Interviewer: How does an antibody cover a site where charged side chains and serine hydroxyls lie beside exposed aromatic rings? That is the problem on phosphopantetheine adenylyltransferase.

The target sequence is: MTKKIGIFGGSFDPLTYGHLNLIERSSRLFDQVIVLIAVNTAKQAVFTLEERQQLIQEVTSHLDNVRIDTLTDGLIAHYYQSVQATSLIRGVRSGKDFEYEASIASVNQTQVDHLETVLLLADDKYRYISSSLIKEIAYFGGDVSQMVPENVARALQDKYQTSQNES

The starting antibody Fv is: VH: QVQLVQSGAEVKKPGASVKVSCKASGYTIIQYQIHWVRQAPGQGLEWMGYIDPEEGFAKYAQNFQDRVTMTRDTSISTAYMELSRLRSDDTAVYYCARAGDDFDFGPFAYWGQGTTVTVSS VL: DIVMSQSPSSLSASVGDRVTITCKSSQSVAVKPKGINALAWYQQKPGKSPKLLIYWADKLQSGVPDRFSGSGSGTDFTLTISSLQPEDFATYYCQQYGLPSTFGQGTKLEIK

This is the structural model for those sequences.
Amino acid sequence: MTKKIGIFGGSFDPLTYGHLNLIERSSRLFDQVIVLIAVNTAKQAVFTLEERQQLIQEVTSHLDNVRIDTLTDGLIAHYYQSVQATSLIRGVRSGKDFEYEASIASVNQTQVDHLETVLLLADDKYRYISSSLIKEIAYFGGDVSQMVPENVARALQDKYQTSQNES
Amino acid sequence: QVQLVQSGAEVKKPGASVKVSCKASGYTIIQYQIHWVRQAPGQGLEWMGYIDPEEGFAKYAQNFQDRVTMTRDTSISTAYMELSRLRSDDTAVYYCARAGDDFDFGPFAYWGQGTTVTVSS
Amino acid sequence: DIVMSQSPSSLSASVGDRVTITCKSSQSVAVKPKGINALAWYQQKPGKSPKLLIYWADKLQSGVPDRFSGSGSGTDFTLTISSLQPEDFATYYCQQYGLPSTFGQGTKLEIK
């Protein structure tokens, strides 16, 4: 019997309820889910890698088959092969998301033959949520409590109060 | 050096669509949102929306919501703005813009050179 | 949406003059809880892209001469040019850069 290992990748800067919903749904579909934090050294992140790992760990600790890993360099397709994954898991909100993800899936298959991409439809109540939108709302002092887990909301408040105190 | 280089001028008829490109260089395109701002002849600046090139998430100004689509191709460091069902009052210079290096959001330190779109019958 | 109103709409001045341009928002542009104002000023010359001058209402953008300064808070903001130079004749825009972002209608500064 082949163990079904799904990789759910992203920056998670920050993690959202949309991400958490997909992680929880994936944990019911796969024998193991790897939440893969893709570290883009060229992008200024709000949260450090350690902070993101801790925040995700806190809200996924009730899921026995979820583990967290990082990709600091190299291709996700090679990581997929190295952990003997059976699927890349991606969320889609729209037809435009589908077209983009299909393009990325084709590129990934040039690196690893028969790499499988599984697309999960975003739950309607989370389709409006993105890490960019949440950072925007938090930056301007708005309430994100319906969009992110409580630990993430507190961490955002701390980050933007501290960075805005410089003058 | 950060540069945003836009596609050339366009002449369109009412009812057509236009797609303007914005090629980023001097940084990695996924680092920052790309905003689009237009300016009709003799008029001020009007914000149209943005795309986050990493996530593909786009947010549009209300009055463009049903006609504008913002996309990207990160493999060629390019963002796109497409405006459909063009009217004569869509005649304007269209700019792409990016926040300064130390900003997540906010003021635009880098601007494309502008793309003139003329809509006439 | 936050409406930005500039005053005056046009202004004639001579090289060496001190000028002020005002910008008023329909509601506060201060970011809570810190009270920092999400307000910028731009210069635009004919046929050119806008150039950022001031951000956070009173912070000078890198490479901008120190004769430019910004002030104000809440809903009332001012751009000041302490001694006009020939290259300062342009149109000036204020912007609140919360989202959706909005710009003032512009102030045209002309040589007298």

Designer: It has to balance polar pairing with nonpolar packing. Every structure and outcome here is a model's prediction, untested by experiment. H: and L: mark the antibody's heavy and light chains, target residues have no prefix, and numbering is sequential along each chain.

Interviewer: What about H:E55→R with H:F57→R, in CDR-H2? The glutamate hydrogen-bonds to S131, and the ring rests against S130 and L133.

Designer: The pair is predicted to be severely damaging, so the start remains the current lead. No reliable pose emerges, and neither replacement can be blamed alone.

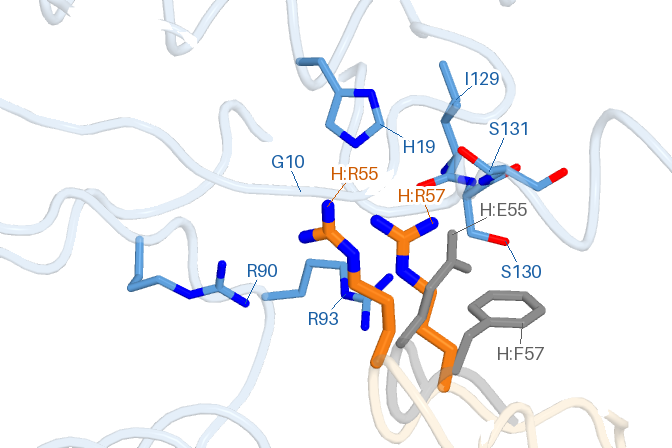
H:E55→R and H:F57→R overlaid on the earlier pose near R93, S130 and S131, with old side chains gray, new ones orange and target residues blue. These views use one predicted model apiece and draw its polar contacts as dashes; the description keeps to bonds found in a majority of the models.

Interviewer: And L:P33→N, in CDR-L1, where proline touches Q161?

Designer: It ranks better and becomes the current lead. The asparagine has no lasting target partner in this model, so contacts don't explain the gain.

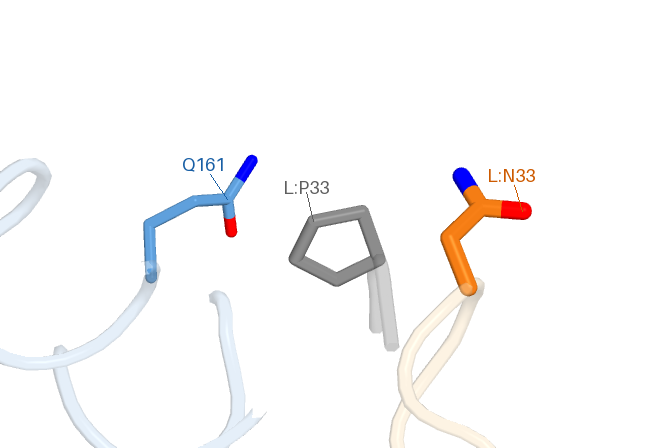
L:P33→N beside Q161.

Interviewer: Take H:F103→S with L:A30→L. The CDR-H3 phenylalanine grazes Y139, while the CDR-L1 alanine makes no consistent contact.

Designer: Together they are expected to enhance affinity, and both are kept. Their own contacts hardly change, but H:E54 gains a salt bridge to K43, H:E55 meets S131, and L:N33 hydrogen-bonds to the Y160 backbone. The benefit may be indirect, and I can't credit either separately.

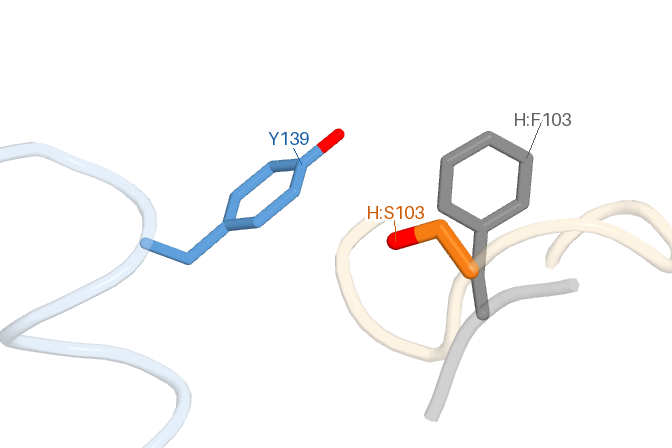
H:F103→S beside Y139.

Interviewer: In CDR-H2, H:D52 forms a salt bridge with K43 and touches S132. What does H:D52→P do?

Designer: That variant ranks far worse, with no dependable pose. Proline removes the charge and constrains the backbone, either of which could upset the loop.

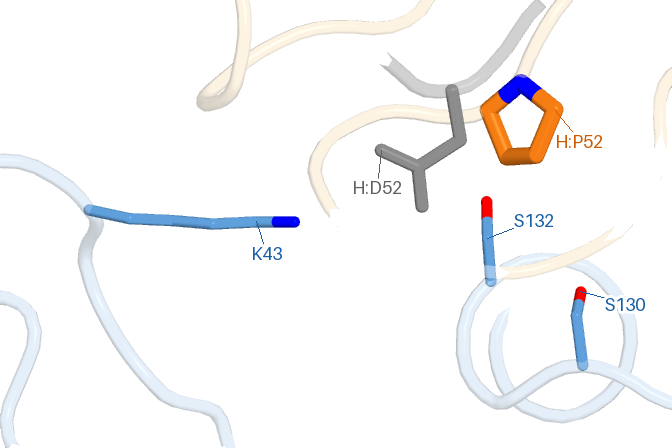
H:D52→P overlaid on the earlier pose near K43, S130 and S132.

Interviewer: How about L:V31→K, where the CDR-L1 valine lies against F140?

Designer: It is expected to be a weaker binder. Lysine still reaches F140, but the H:E54 salt bridge goes, as do hydrogen bonds from H:Q31 to A42 and L:N33 to Y160. A compact nonpolar group probably suits that ring better.

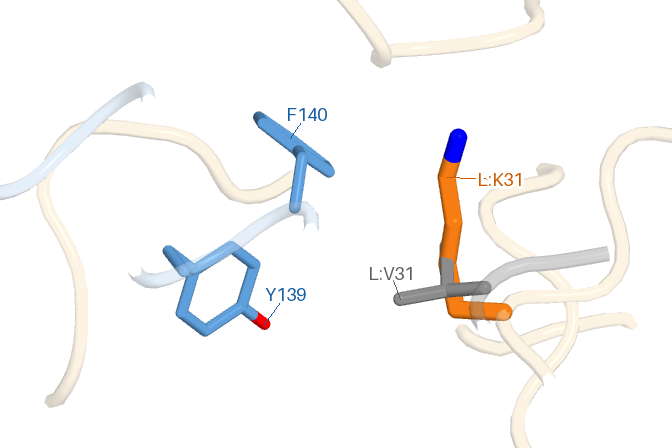
L:V31→K near Y139 and F140.

Interviewer: Suppose H:D52→M comes with H:S103→I. The aspartate contacts K43 and S132, and the serine just brushes Y139.

Designer: This is expected to reduce affinity sharply, and the model cannot place the antibody with confidence. Losing the aspartate is a plausible cause, though the isoleucine may contribute.

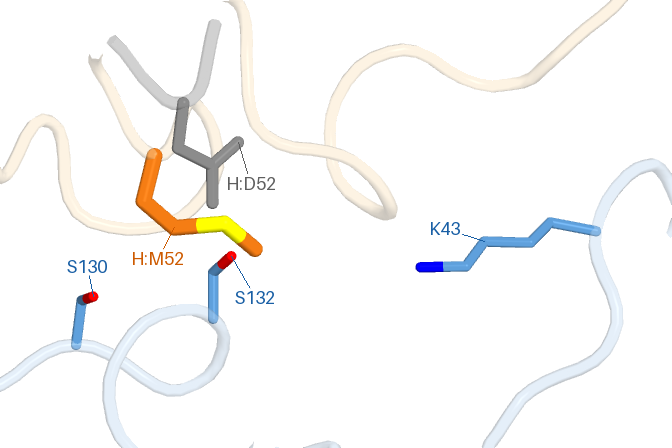
H:D52→M near K43, S130 and S132.

Interviewer: In the current lead, L:N33 hydrogen-bonds to the Y160 backbone and, through its own backbone, to T162. What happens with L:N33→D?

Designer: It ranks worse. Aspartate only leans on Q161, and L:Y97 leaves F140, although H:K59 gains a salt bridge to E136. Unlike asparagine, aspartate has no side-chain donor for a backbone carbonyl, which may explain the loss.

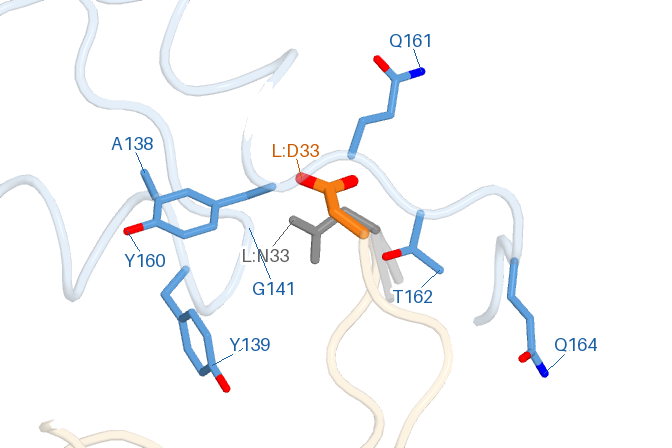
L:N33→D near Y160, Q161 and T162.

Interviewer: And L:K32→Q next door, where lysine has no regular target partner?

Designer: The replacement is predicted to be tolerated, ranking about level, and isn't carried forward. Glutamine finds no partner either, which probably explains the indifference, though L:Y97 loses touch with F140.

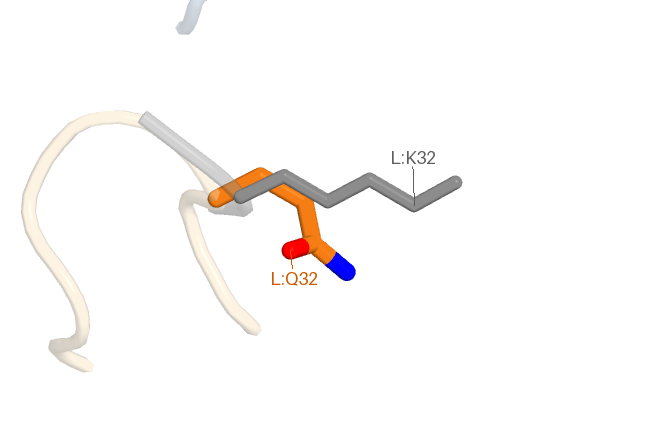
L:K32→Q, with no target residue close enough to draw.

Interviewer: What about H:D52→H, at the aspartate that meets K43 and S132?

Designer: Histidine is expected to reduce affinity. It keeps the S132 contact, but neither it nor H:E54 forms a salt bridge with K43. New contacts from H:Q31 and H:Y32 apparently don't compensate. Like the proline and methionine variants, this suggests a small acid fits here.

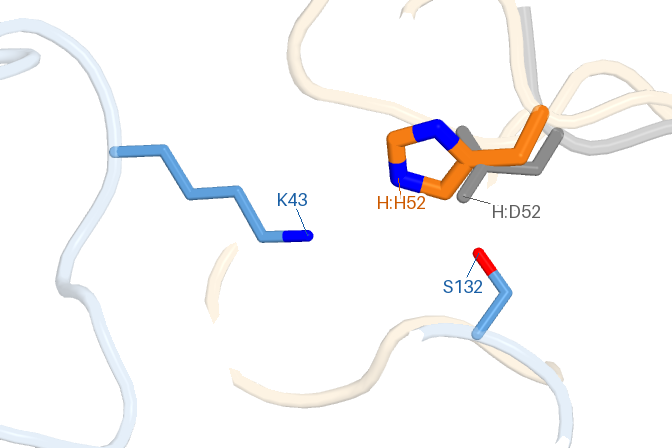
H:D52→H near K43 and S132.

Interviewer: H:F57 now nestles among R93, Y128, S130 and L133. How does H:F57→Q fare?

Designer: It ranks far worse. Glutamine hydrogen-bonds to R93 and the Y128 backbone but loses L133. Those polar bonds seem a poor exchange for burying a ring.

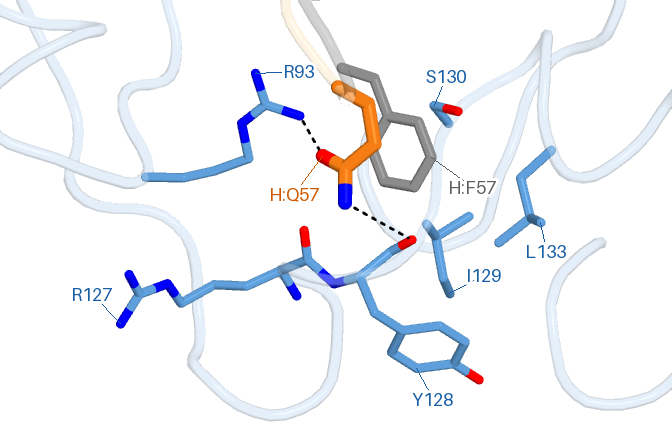
H:F57→Q among R93, Y128, S130 and L133.

Interviewer: And H:F57→D, replacing the same ring among the same neighbors?

Designer: A weaker binder is expected, though the drop is smaller than with glutamine. Aspartate forms a salt bridge with R93 and a hydrogen bond to S130, but abandons Y128 and L133. Charge pairing may partly offset the missing nonpolar surface.

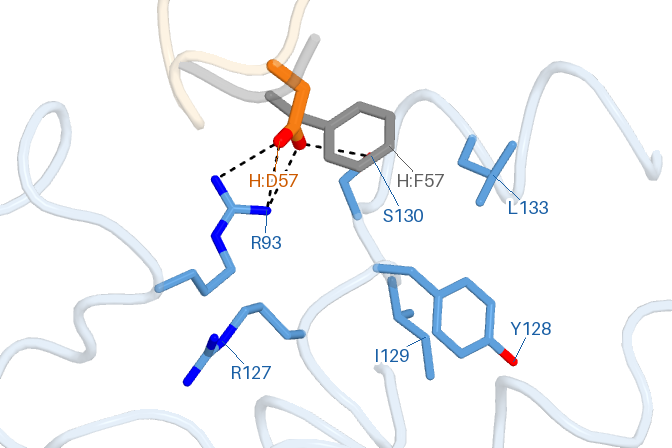
H:F57→D among R93, Y128, S130 and L133.

Interviewer: What of L:N33→R, at the asparagine bonded to Y160 and T162?

Designer: That is predicted to be damaging. Arginine lies against Y160 without those hydrogen bonds, and L:Y97 leaves F140. With proline and aspartate also ranking below asparagine, a short neutral amide seems to suit this position.

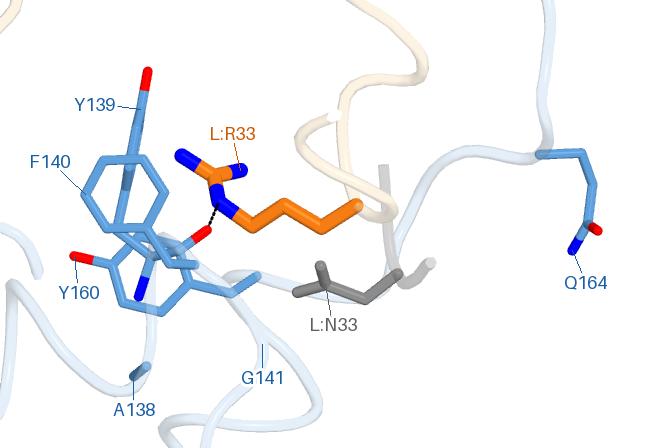
L:N33→R near Y139, F140 and Y160.

Interviewer: In CDR-H2, H:G56 only skims R93. What does H:G56→L bring?

Designer: The variant ranks worse. Leucine reaches Y100, but framework residue H:T74 loses its hydrogen bond to that tyrosine, and L:N33 loses bonds to Y160 and T162. The extra bulk may shift how the antibody sits.

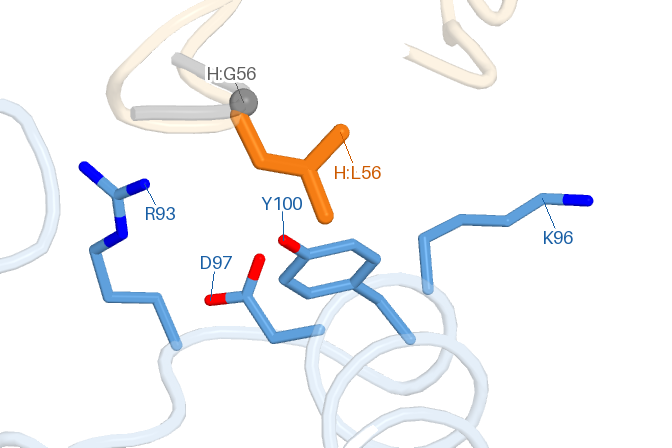
H:G56→L near R93, K96, D97 and Y100.

Interviewer: Consider H:Q33→L, in CDR-H1, where glutamine hydrogen-bonds to S132.

Designer: It is predicted to be advantageous and joins the current lead. Leucine scarcely reaches S132, but H:K59 gains a salt bridge to E136. Meanwhile L:N33 trades Y160 and T162 for a hydrogen bond to the Y139 backbone and contact with G141. The gain may come from this rearrangement, since leucine's own contact doesn't explain it.

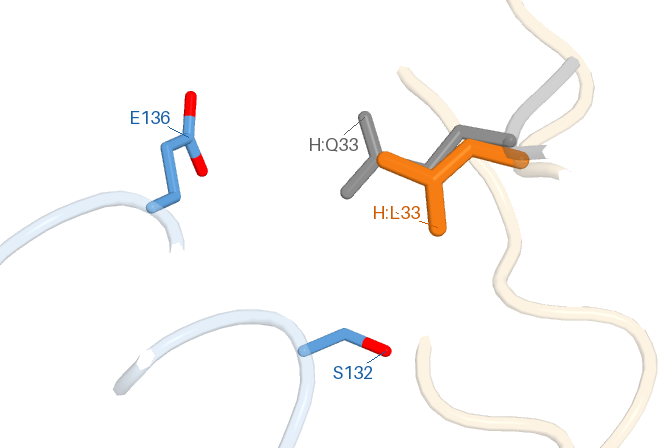
H:Q33→L near S132 and E136.

Interviewer: And L:K34→V? This CDR-L1 lysine lies along Y139, with its backbone hydrogen-bonded to Q164.

Designer: It is expected to be a much weaker binder. Valine hardly reaches either residue. L:N33 gains a bond to the A138 backbone but leaves G141, and L:L99 leaves F140. A short, branched side chain probably cannot cover the tyrosine as lysine's long methylene chain does.

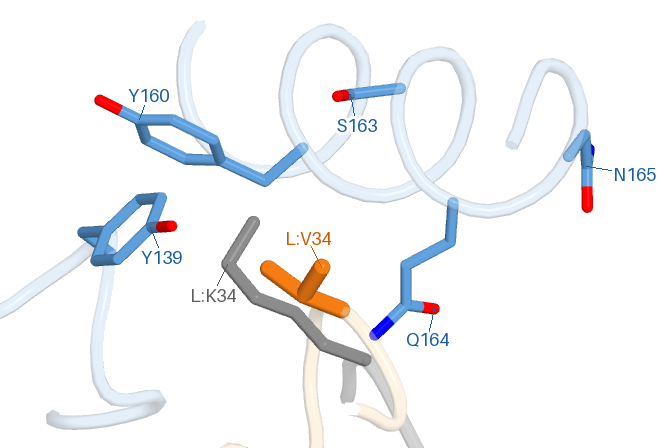
L:K34→V near Y139 and Q164.

Interviewer: In CDR-H2, H:Y50 touches E136 and hydrogen-bonds to it. What follows from H:Y50→W?

Designer: Tryptophan is expected to enhance affinity and is kept. It preserves both interactions with E136 and extends over S132 and L133. H:K59 also reaches L133, while H:E55 loses its packing against S130. The larger ring likely covers more of the helix while still offering a hydrogen-bond donor.

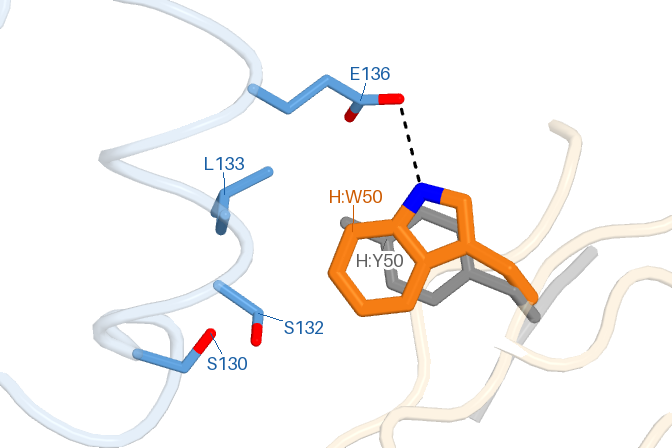
H:Y50→W near S130, S132, L133 and E136.

Interviewer: Which variant ranks best overall?

Designer: The one combining H:Q33→L, H:Y50→W, H:F103→S, L:A30→L and L:P33→N. It ranks far better than the start, and its interface is predicted with confidence.

Its sequence is: VH: QVQLVQSGAEVKKPGASVKVSCKASGYTIIQYLIHWVRQAPGQGLEWMGWIDPEEGFAKYAQNFQDRVTMTRDTSISTAYMELSRLRSDDTAVYYCARAGDDSDFGPFAYWGQGTTVTVSS VL: DIVMSQSPSSLSASVGDRVTITCKSSQSVLVKNKGINALAWYQQKPGKSPKLLIYWADKLQSGVPDRFSGSGSGTDFTLTISSLQPEDFATYYCQQYGLPSTFGQGTKLEIK

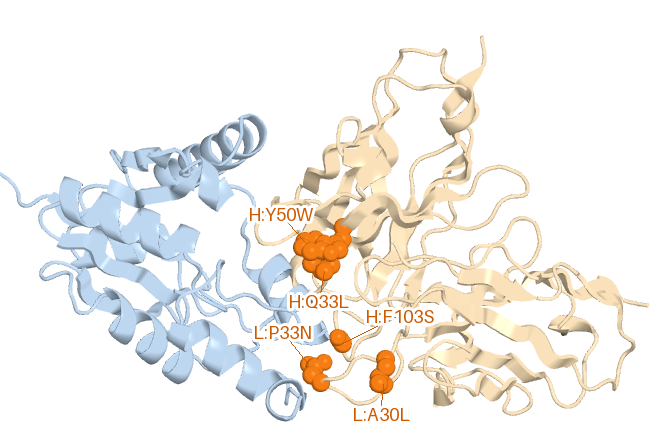
The whole final complex, with the target pale blue, the antibody pale orange and side chains that differ from the start as orange spheres.

Interviewer: So what does this target want from a binder?

Designer: The predictions favor aromatic rings around L133: tryptophan at H:50, which also bonds to E136, and phenylalanine at H:57. Polar pairs surround them, with H:D52 at S132, H:E54 at K43 and H:K59 at E136. Y139 and F140 are covered by compact L:V31 and long L:K34, together with H:F105, L:W56 and L:L99. The roles of those three, like those of H:E54 and H:K59, rest on modelled contacts alone.

The predictions also favor asparagine at L:33 and leucine at H:33, while H:S103 and L:L30 are supported only as a pair. They argue against removing the acid at H:52, putting bulk at H:56, making H:57 polar, charging L:31 or L:33, and shortening L:34 to valine. A new hydrogen bond or salt bridge need not repay the packing it replaces.